# A minibinder at the surface of the methyltransferase RsmD

The starting design was a helical minibinder of 63 residues that lay with its third helix across the bacterial 16S rRNA (guanine(966)-N(2))-methyltransferase RsmD. All structures and outcomes reported here were computed, and remain plausible predictions untested by experiment.

Target sequence: MRVISGTARGRQLLPPKDMRVRPTADRVKEALFSILISRVGEMSEMRVLDLFAGTGSLGIEALSRGAGFAVFVDSHRDSAALIRKNLELTRLDTNAKVVIQEVASALRLLAKSQEAFHLIFLDPPYQKGLAASTLELLAESPLVGEATVIVSEYSAKEEMPKSFGRLEEADRRTYGDTTLSILTVSRRGESCP

Starting design: MSDEGLRALYLTEEEFERFWDEHGEELAMRVYFTQRAVERDPELRRAYQAAGLPIAAAVLAAR

Computed backbone of the complex, before any changes:
Amino acid sequence: MRVISGTARGRQLLPPKDMRVRPTADRVKEALFSILISRVGEMSEMRVLDLFAGTGSLGIEALSRGAGFAVFVDSHRDSAALIRKNLELTRLDTNAKVVIQEVASALRLLAKSQEAFHLIFLDPPYQKGLAASTLELLAESPLVGEATVIVSEYSAKEEMPKSFGRLEEADRRTYGDTTLSILTVSRRGESCP
Amino acid sequence: MSDEGLRALYLTEEEFERFWDEHGEELAMRVYFTQRAVERDPELRRAYQAAGLPIAAAVLAAR
């Protein structure tokens, strides 16, 4: 598994020791980022949040493509160590922060900065309701601004709303037993400025 | 559930690359994400194992 594009292109990423979760295949990552770029455009100077980050593959790819900063959140120490090693191998560690916390706690702590992210990856373990509950937290969070795009992965068996407050689903693609959802911020005028 | 039983449902990396070359991105993405879901969902895993059908074959049959 390797970085596909950008400043770290061709650098190898270490796979997880536990093979219960397959690393993203190179071609699959290329296809996902092609879809993503069609919606967000250039990554230059973006702030990226990689929730349930695993190997850090997606956040690292975004950094390589020009994102200015990335935060990686994972509650498992083995995952955090792997993410840090992969950041070192790609020479992207100075543009990154790794947070070893449960995601809900990390979102609360990160919100203190009041700085929004442009791109948020959300790939929770297949626990019923976890993707939905995390989206509910994000919808009310200052970490989500008007330009924020969220990419969410979850089981196709889940019944997921098309909106979470100000977050609205802009695209949904079901690949077999997995759904990928892209959410953006609604411009509906429900609140006074 | 043993990794050996799970491996019988999946394409190897070499087989996946050939599948992509032969059948295109859309079907390959379905295979990849179904394999990923089967690894992460015990009920789905048991259903595929009980059917005895490799995931790639199931995706091709459903196209």
């Amino acid at each position: 598994m390797r970085v596909i594009s950008g400043t770290a292109r061709g650098r190898q990423l270490l796979p997880p020791k536990d093979m219960r979760v397959r690393p993203t295949a190179d071609r699959v990552k290329e296809a996902l980022f092609s879809i993503l770029i069609s919606r967000v455009g250039e990554m230059s100077e973006m702030r990226v949040l990689d929730l349930f980050a695993g190997t850090g593959s997606l956040g690292i790819e975004a950094l390589s493509r020009g994102a200015g900063f990335a935060v990686f959140v994972d509650s498992h120490r083995d995952s955090a160590a792997l993410i840090r090693k992969n950041l070192e191998l790609t020479r992207l560690d100075t543009n990154a922060k790794v947070v070893i916390q449960e995601v809900a706690s990390a979102l609360r702590l990160l919100a203190k900065s009041q700085e929004a992210f442009h791109l948020i990856f959300l790939d929770p373990p297949y626990q019923k309701g976890l993707a939905a509950s995390t989206l509910e937290l994000l919808a009310e969070s200052p970490l989500v601004g008007e330009a924020t795009v969220i990419v969410s992965e979850y089981s196709a068996k889940e019944e997921m709303p098309k909106s979470f407050g100000r977050l609205e689903e802009a695209d949904r693609r079901t690949y077999g037993d997995t759904t990928l959802s892209i959410l953006t911020v609604s411009r509906r005028g429900e609140s006074c400025p | 559930m043993s990794d050996e039983g799970l491996r019988a449902l999946y394409l190897t990396e070499e087989e996946f690359e050939r599948f992509w070359d032969e059948h295109g991105e859309e079907l390959a993405m379905r295979v990849y994400f179904t394999q990923r879901a089967v690894e992460r969902d015990p009920e789905l895993r048991r259903a595929y194992q009980a059917a005895g059908l490799p995931i790639a074959a199931a995706v091709l049959a459903a196209r």

On that helix, binder M29 and F33 rested on a largely hydrophobic patch around target V28 and Y175, while binder R36 and R40 formed salt bridges with target D123 and E153. The second helix brought E17 and D21 to target R27, and the fourth reached target D177. Each mutant was made from the best design up to that point, the current lead, and compared with it.

## The binder loop and the hydrophobic patch

Changing Y to F at position 10 improved predicted binding. In this binder loop, tyrosine had leaned on target R22, whereas phenylalanine reached target V21 as well. Removing the hydroxyl probably let the ring settle more easily against valine and the aliphatic part of arginine. This mutant became the current lead.

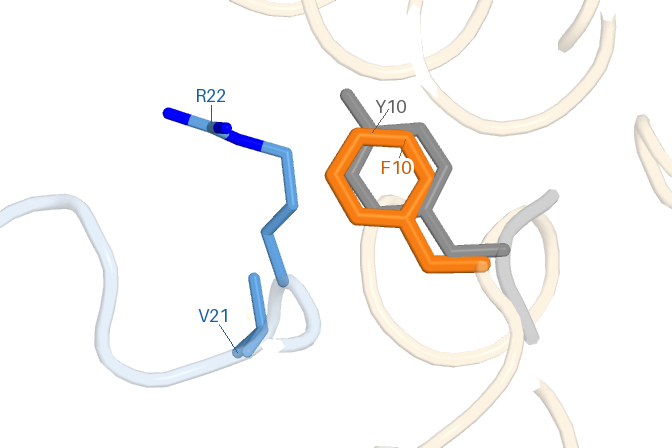
Y to F at position 10 beside target V21 and R22, with the old side chain gray, the new one orange and target residues blue. Only one of the repeated predictions is pictured each time, with dashes for its possible hydrogen bonds; a bond that most other predictions lack is treated as absent in the text.

Introducing R to M at position 30 brought a steep decline in predicted binding. The arginine, on the third helix, had lain against target Y175, but the mutant could not be placed reliably on the target. Methionine retains a long chain without the polar end, which suggested that polarity mattered here, although there were no new contacts to confirm this. The edit was dropped.

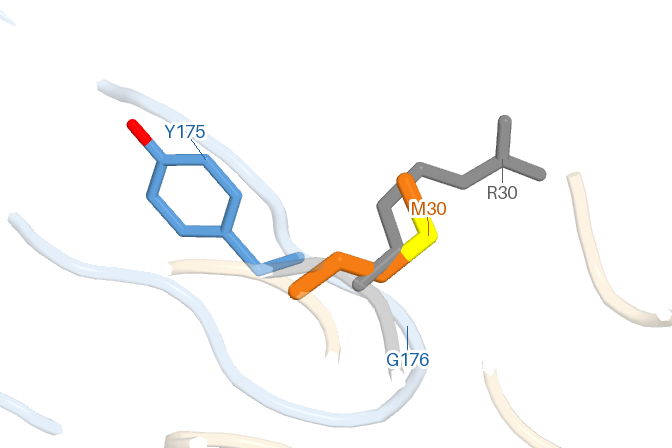
R to M at position 30, with target Y175 and G176.

Combining F to Y at position 10 with M to E at position 29 greatly weakened predicted affinity, and neither edit was kept. Binder F10 had touched target V21 and R22, and binder M29 had nestled among target V28, A31, L32 and Y175. No dependable bound arrangement emerged for the mutant. Since the starting design had accommodated Y10, the cost of burying a carboxylate seemed the likelier cause, but that edit was never tested alone.

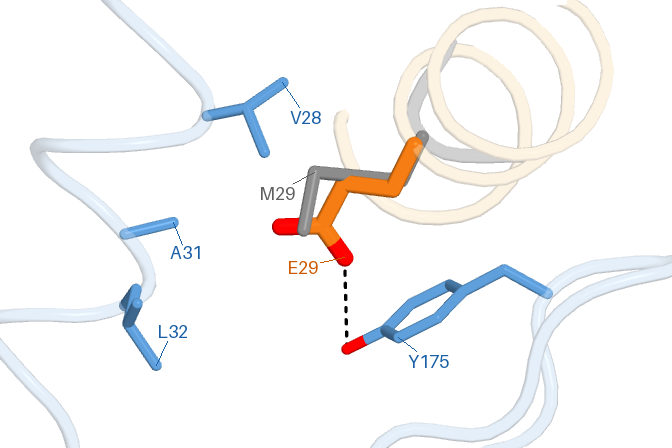
M to E at position 29, with target V28, A31, L32 and Y175.

## The third helix and the periphery

With T to S at position 34, the binder was predicted to hold more tightly than the current lead. Threonine had only grazed target Y175, G176 and D177. Serine fitted against D177 and hydrogen-bonded to its backbone and side chain, and binder Y48 also gained packing against that aspartate. Without the threonine methyl, the hydroxyl could probably approach this target loop more comfortably. The edit was carried forward alongside F10.

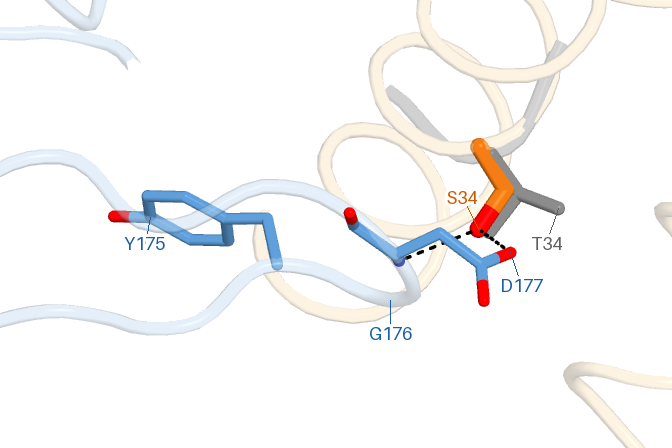
T to S at position 34, with target Y175, G176 and D177.

The mutant with R to H at position 36 was classed as affinity-reducing in the predictions. Despite lying near the positive charge of target R22, the arginine had formed salt bridges with target D123 and E153. Histidine offered only a hydrogen bond to E153, and contacts elsewhere with target V21 and R22 fell away. A shorter, mostly neutral side chain was presumably a poor partner for these acids, and the lead retained R36.

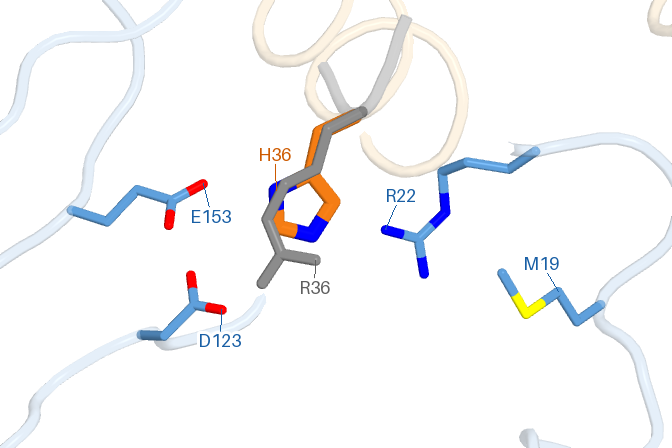
R to H at position 36, with target M19, R22, D123 and E153.

The binder bearing Q to M at position 35 and R to A at position 45 outperformed the current lead in predicted binding. Glutamine had rested on target R22, and methionine extended that contact to target P23, although binder L6 lost touch with target V21. Position 45, on the fourth helix, had no persistent target contact before or after. Nonpolar packing against proline offered a plausible explanation, but the contributions could not be separated. Both edits entered the lead.

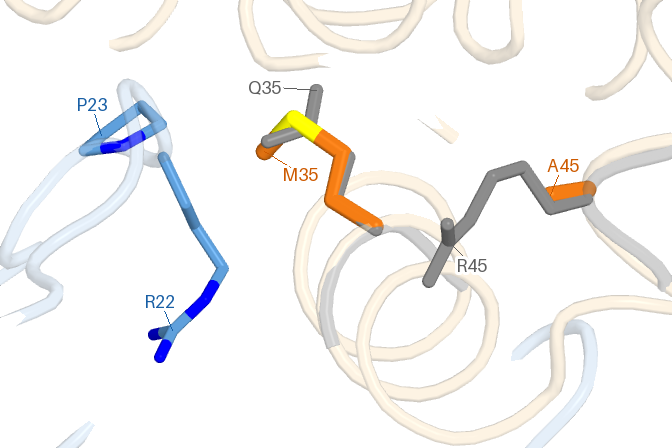
Q to M at position 35 and R to A at position 45, with target R22 and P23.

Changing Q to E at position 49 left predicted binding essentially as it was. Neither side chain at this fourth-helix position engaged the target steadily, so the added charge probably had little to act upon. The edit was not adopted.

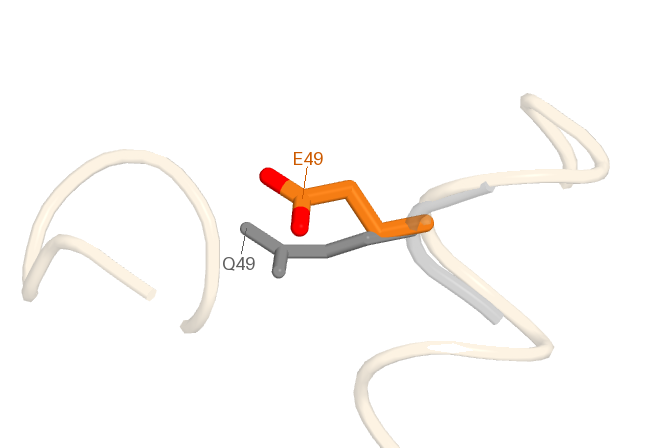
Q to E at position 49, with no target residue near enough to be drawn.

Introducing D to R at position 3 produced a large fall in modelled binding. The aspartate, on the first helix, had formed a salt bridge with target R20. In the mutant the binder shifted, leaving the new arginine near the like charge of target R27. Binder F10 parted from target V21, and binder E13 from target P23 and T24. Reversing the charge apparently unsettled the fit along this arginine-rich stretch, and the lead kept D3.

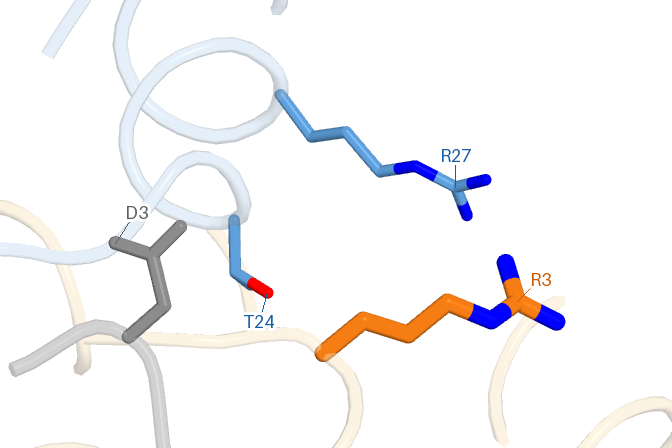
D to R at position 3, with the old binder laid onto the new pose beside target T24 and R27.

## The target loop at D177 and neighbouring contacts

The edit S to A at position 34 sharply weakened predicted affinity and was discarded. Serine's hydrogen bonds and packing with target D177 vanished, and alanine found no lasting contact in their place. Losses elsewhere included the salt bridge from binder D3 to target R20. Because alanine is serine without its hydroxyl, small size alone appeared insufficient at this position.

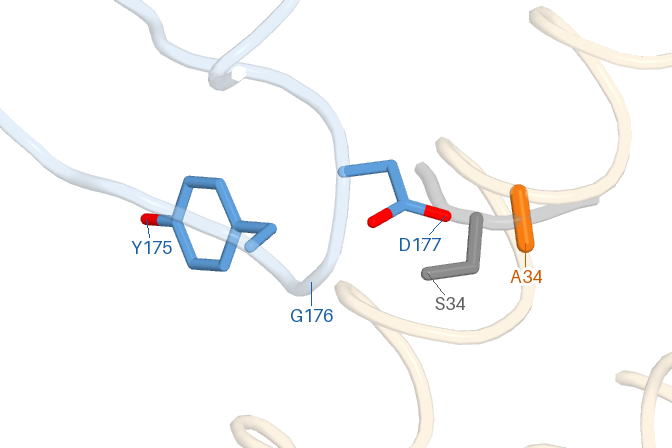
S to A at position 34, with target Y175, G176 and D177.

With S to T at position 34 and M to R at position 35, binding was predicted to be far looser than for the current lead, which stayed in place. Threonine merely brushed the loop to which serine had hydrogen-bonded. Arginine gave up methionine's contact with target P23 and set a positive charge beside target R22, while binder F10 lost its hold on target V21 and R22. Either edit could have contributed.

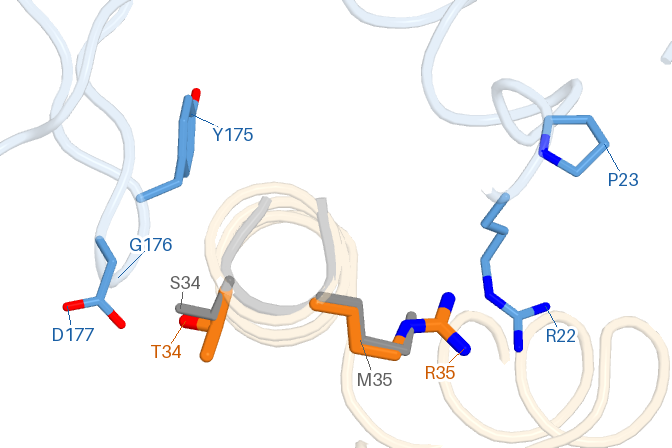
S to T at position 34 and M to R at position 35, with target R22, P23, Y175, G176 and D177.

The mutant combining F to R at position 33 with M to Q at position 35 was predicted to be strongly affinity-reducing. Binder F33 had sat among target V28, L32, Y175, T178 and L180, and binder M35 against target R22 and P23. The mutant yielded no trustworthy placement and was set aside. Earlier leads had tolerated Q35, so a charge in the hydrophobic patch was the stronger suspect, though this pairing could not establish it.

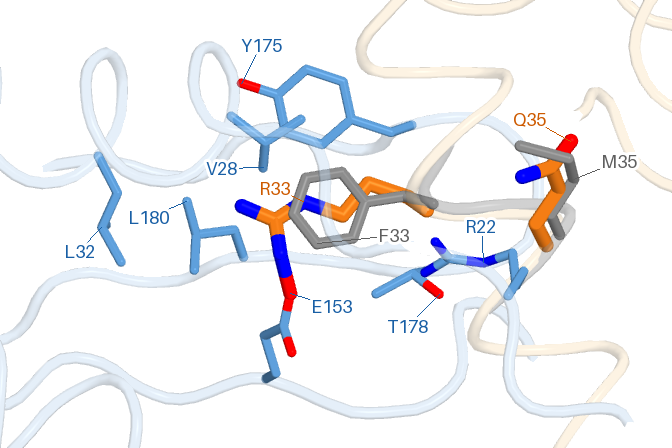
F to R at position 33 and M to Q at position 35, with target R22, V28, L32, E153, Y175, T178 and L180.

The binder bearing A to L at position 37 fell far short of the current lead in computed binding. Both side chains touched target Y126 and D177, so the local contacts did not explain the result. Elsewhere, binder D3, E26 and M29 lost contact with target R20, Y175 and L32, respectively. The larger leucine may have nudged the third helix out of its seat, and alanine was retained.

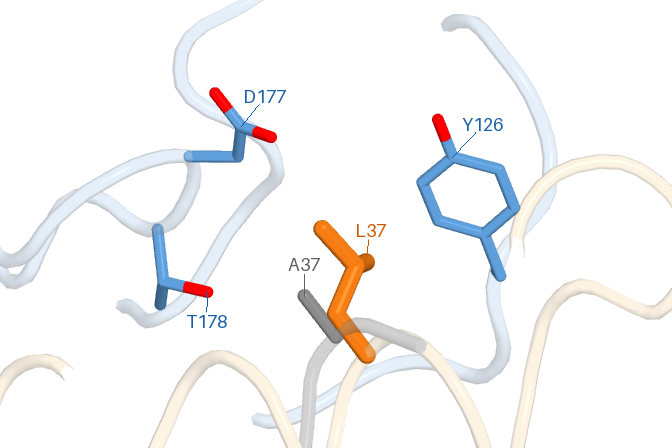
A to L at position 37, with target Y126, D177 and T178.

Changing E to Y at position 17 together with Y to N at position 48 greatly reduced predicted binding. The new tyrosine lay against target R27 and hydrogen-bonded to the backbone of target D26, but glutamate's salt bridge to R27 was gone. At position 48, asparagine lost the hydrogen bond and packing with target D177, against which binder S34 also ceased to pack. Both flanks had given up an anchor, so the blame could not be apportioned. Neither edit was kept.

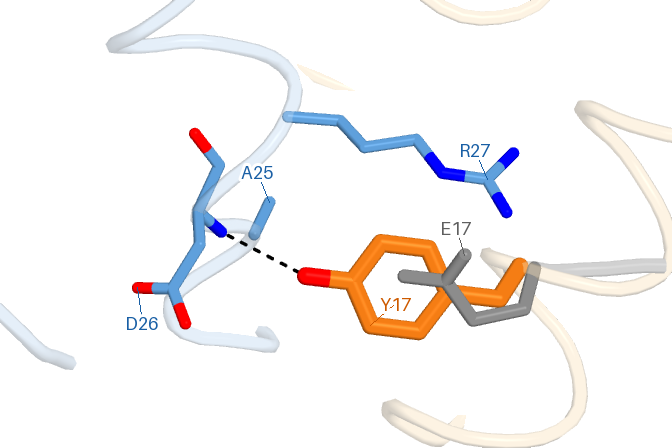
E to Y at position 17, with target A25, D26 and R27.

## The surface around target Y175

The edit R to H at position 30 left predicted affinity about the same, and the lead was unchanged. Histidine preserved arginine's packing against target Y175 and G176, although some contacts elsewhere lapsed. Set beside the methionine result in an earlier lead, this suggested that a polar, planar group suited the site and that a full positive charge was dispensable.

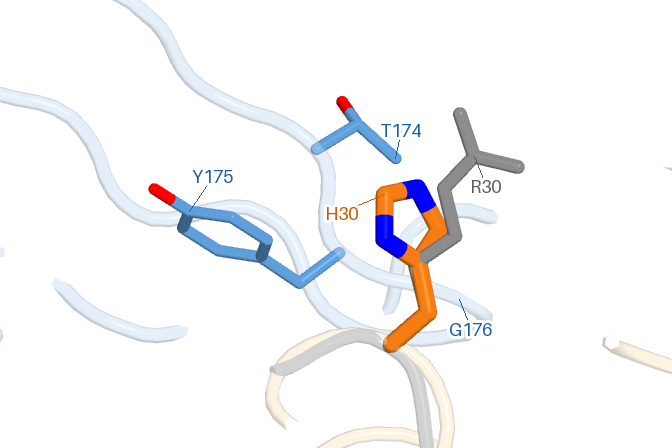
R to H at position 30, with target T174, Y175 and G176.

With M to F at position 29, predicted binding was hard to distinguish from that of the current lead. Phenylalanine kept methionine's contacts with target V28, A31 and Y175 but not L32, and binder E17 gained packing against target R27. The patch seemed to accept another hydrophobic side chain without rewarding the extra bulk, and methionine stayed.

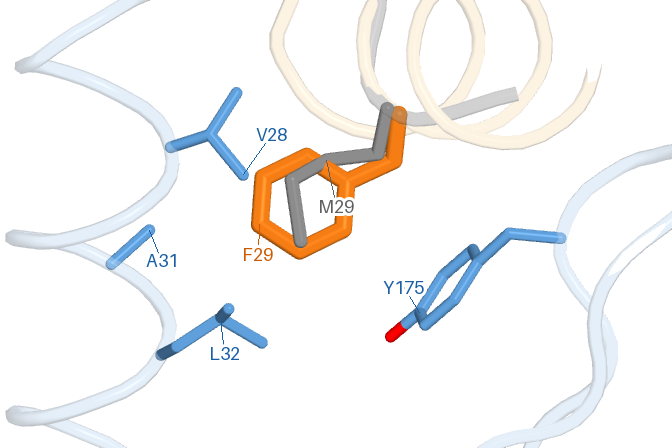
M to F at position 29, with target V28, A31, L32 and Y175.

The mutant with S to T at position 34 and A to R at position 58 was computed to be strongly affinity-reducing and was rejected. Here threonine maintained the hydrogen bonds to target D177 but lacked serine's packing against it. Position 58, on the fifth helix, made no sustained target contact in either form. The direction agreed with the earlier preference for serine, but the contacts did not explain so large a loss, and the arginine may have played a part.

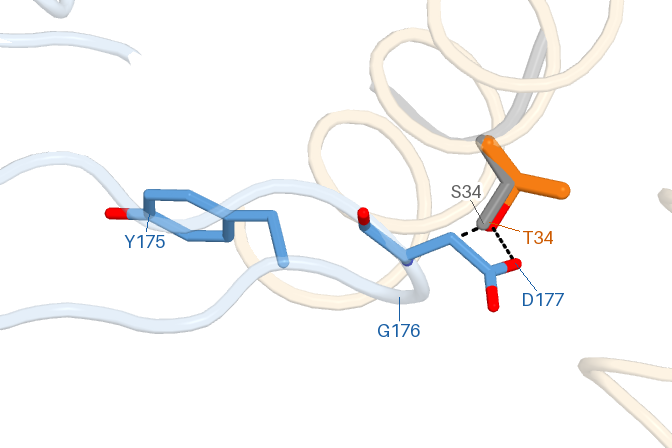
S to T at position 34, with target Y175, G176 and D177.

## The interface as a whole

The best design carried Y to F at position 10, T to S at position 34, Q to M at position 35 and R to A at position 45. Its predicted binding was far better than that of the starting design, and its interface was modelled with confidence.

Final design: MSDEGLRALFLTEEEFERFWDEHGEELAMRVYFSMRAVERDPELARAYQAAGLPIAAAVLAAR

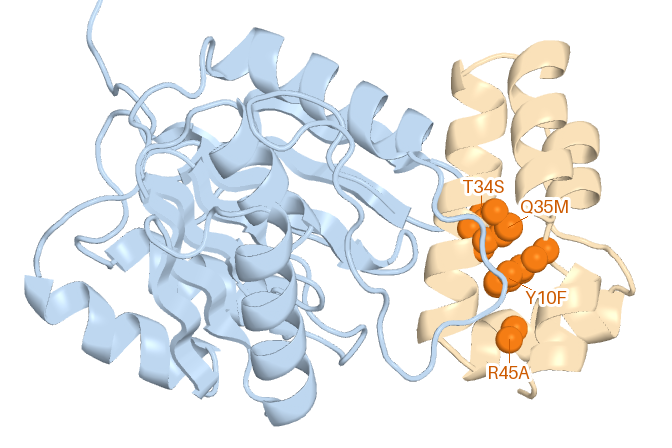
The whole final complex, with the target pale blue, the binder pale orange and side chains that differ from the start as orange spheres.

The predictions favored a binder whose third helix carried the interface, with hydrophobic side chains at positions 29 (M or F) and 33 (F) on the patch around target V28 and Y175. They preferred R or H at position 30, a small hydroxyl-bearing serine at 34 for target D177, and alanine at 37. Arginine at 36 suited target D123 and E153, which the unvaried binder R40 also engaged. At the edges they favored F10 against target V21 and R22 and an acid at position 3 for target R20, while support for binder E17, M35 and Y48 came only from paired edits. They argued against methionine at 30, alanine or threonine at 34, histidine at 36, bulk at 37 and a positive charge at 3, and, less certainly, against charges in the hydrophobic patch or an added arginine beside target R22.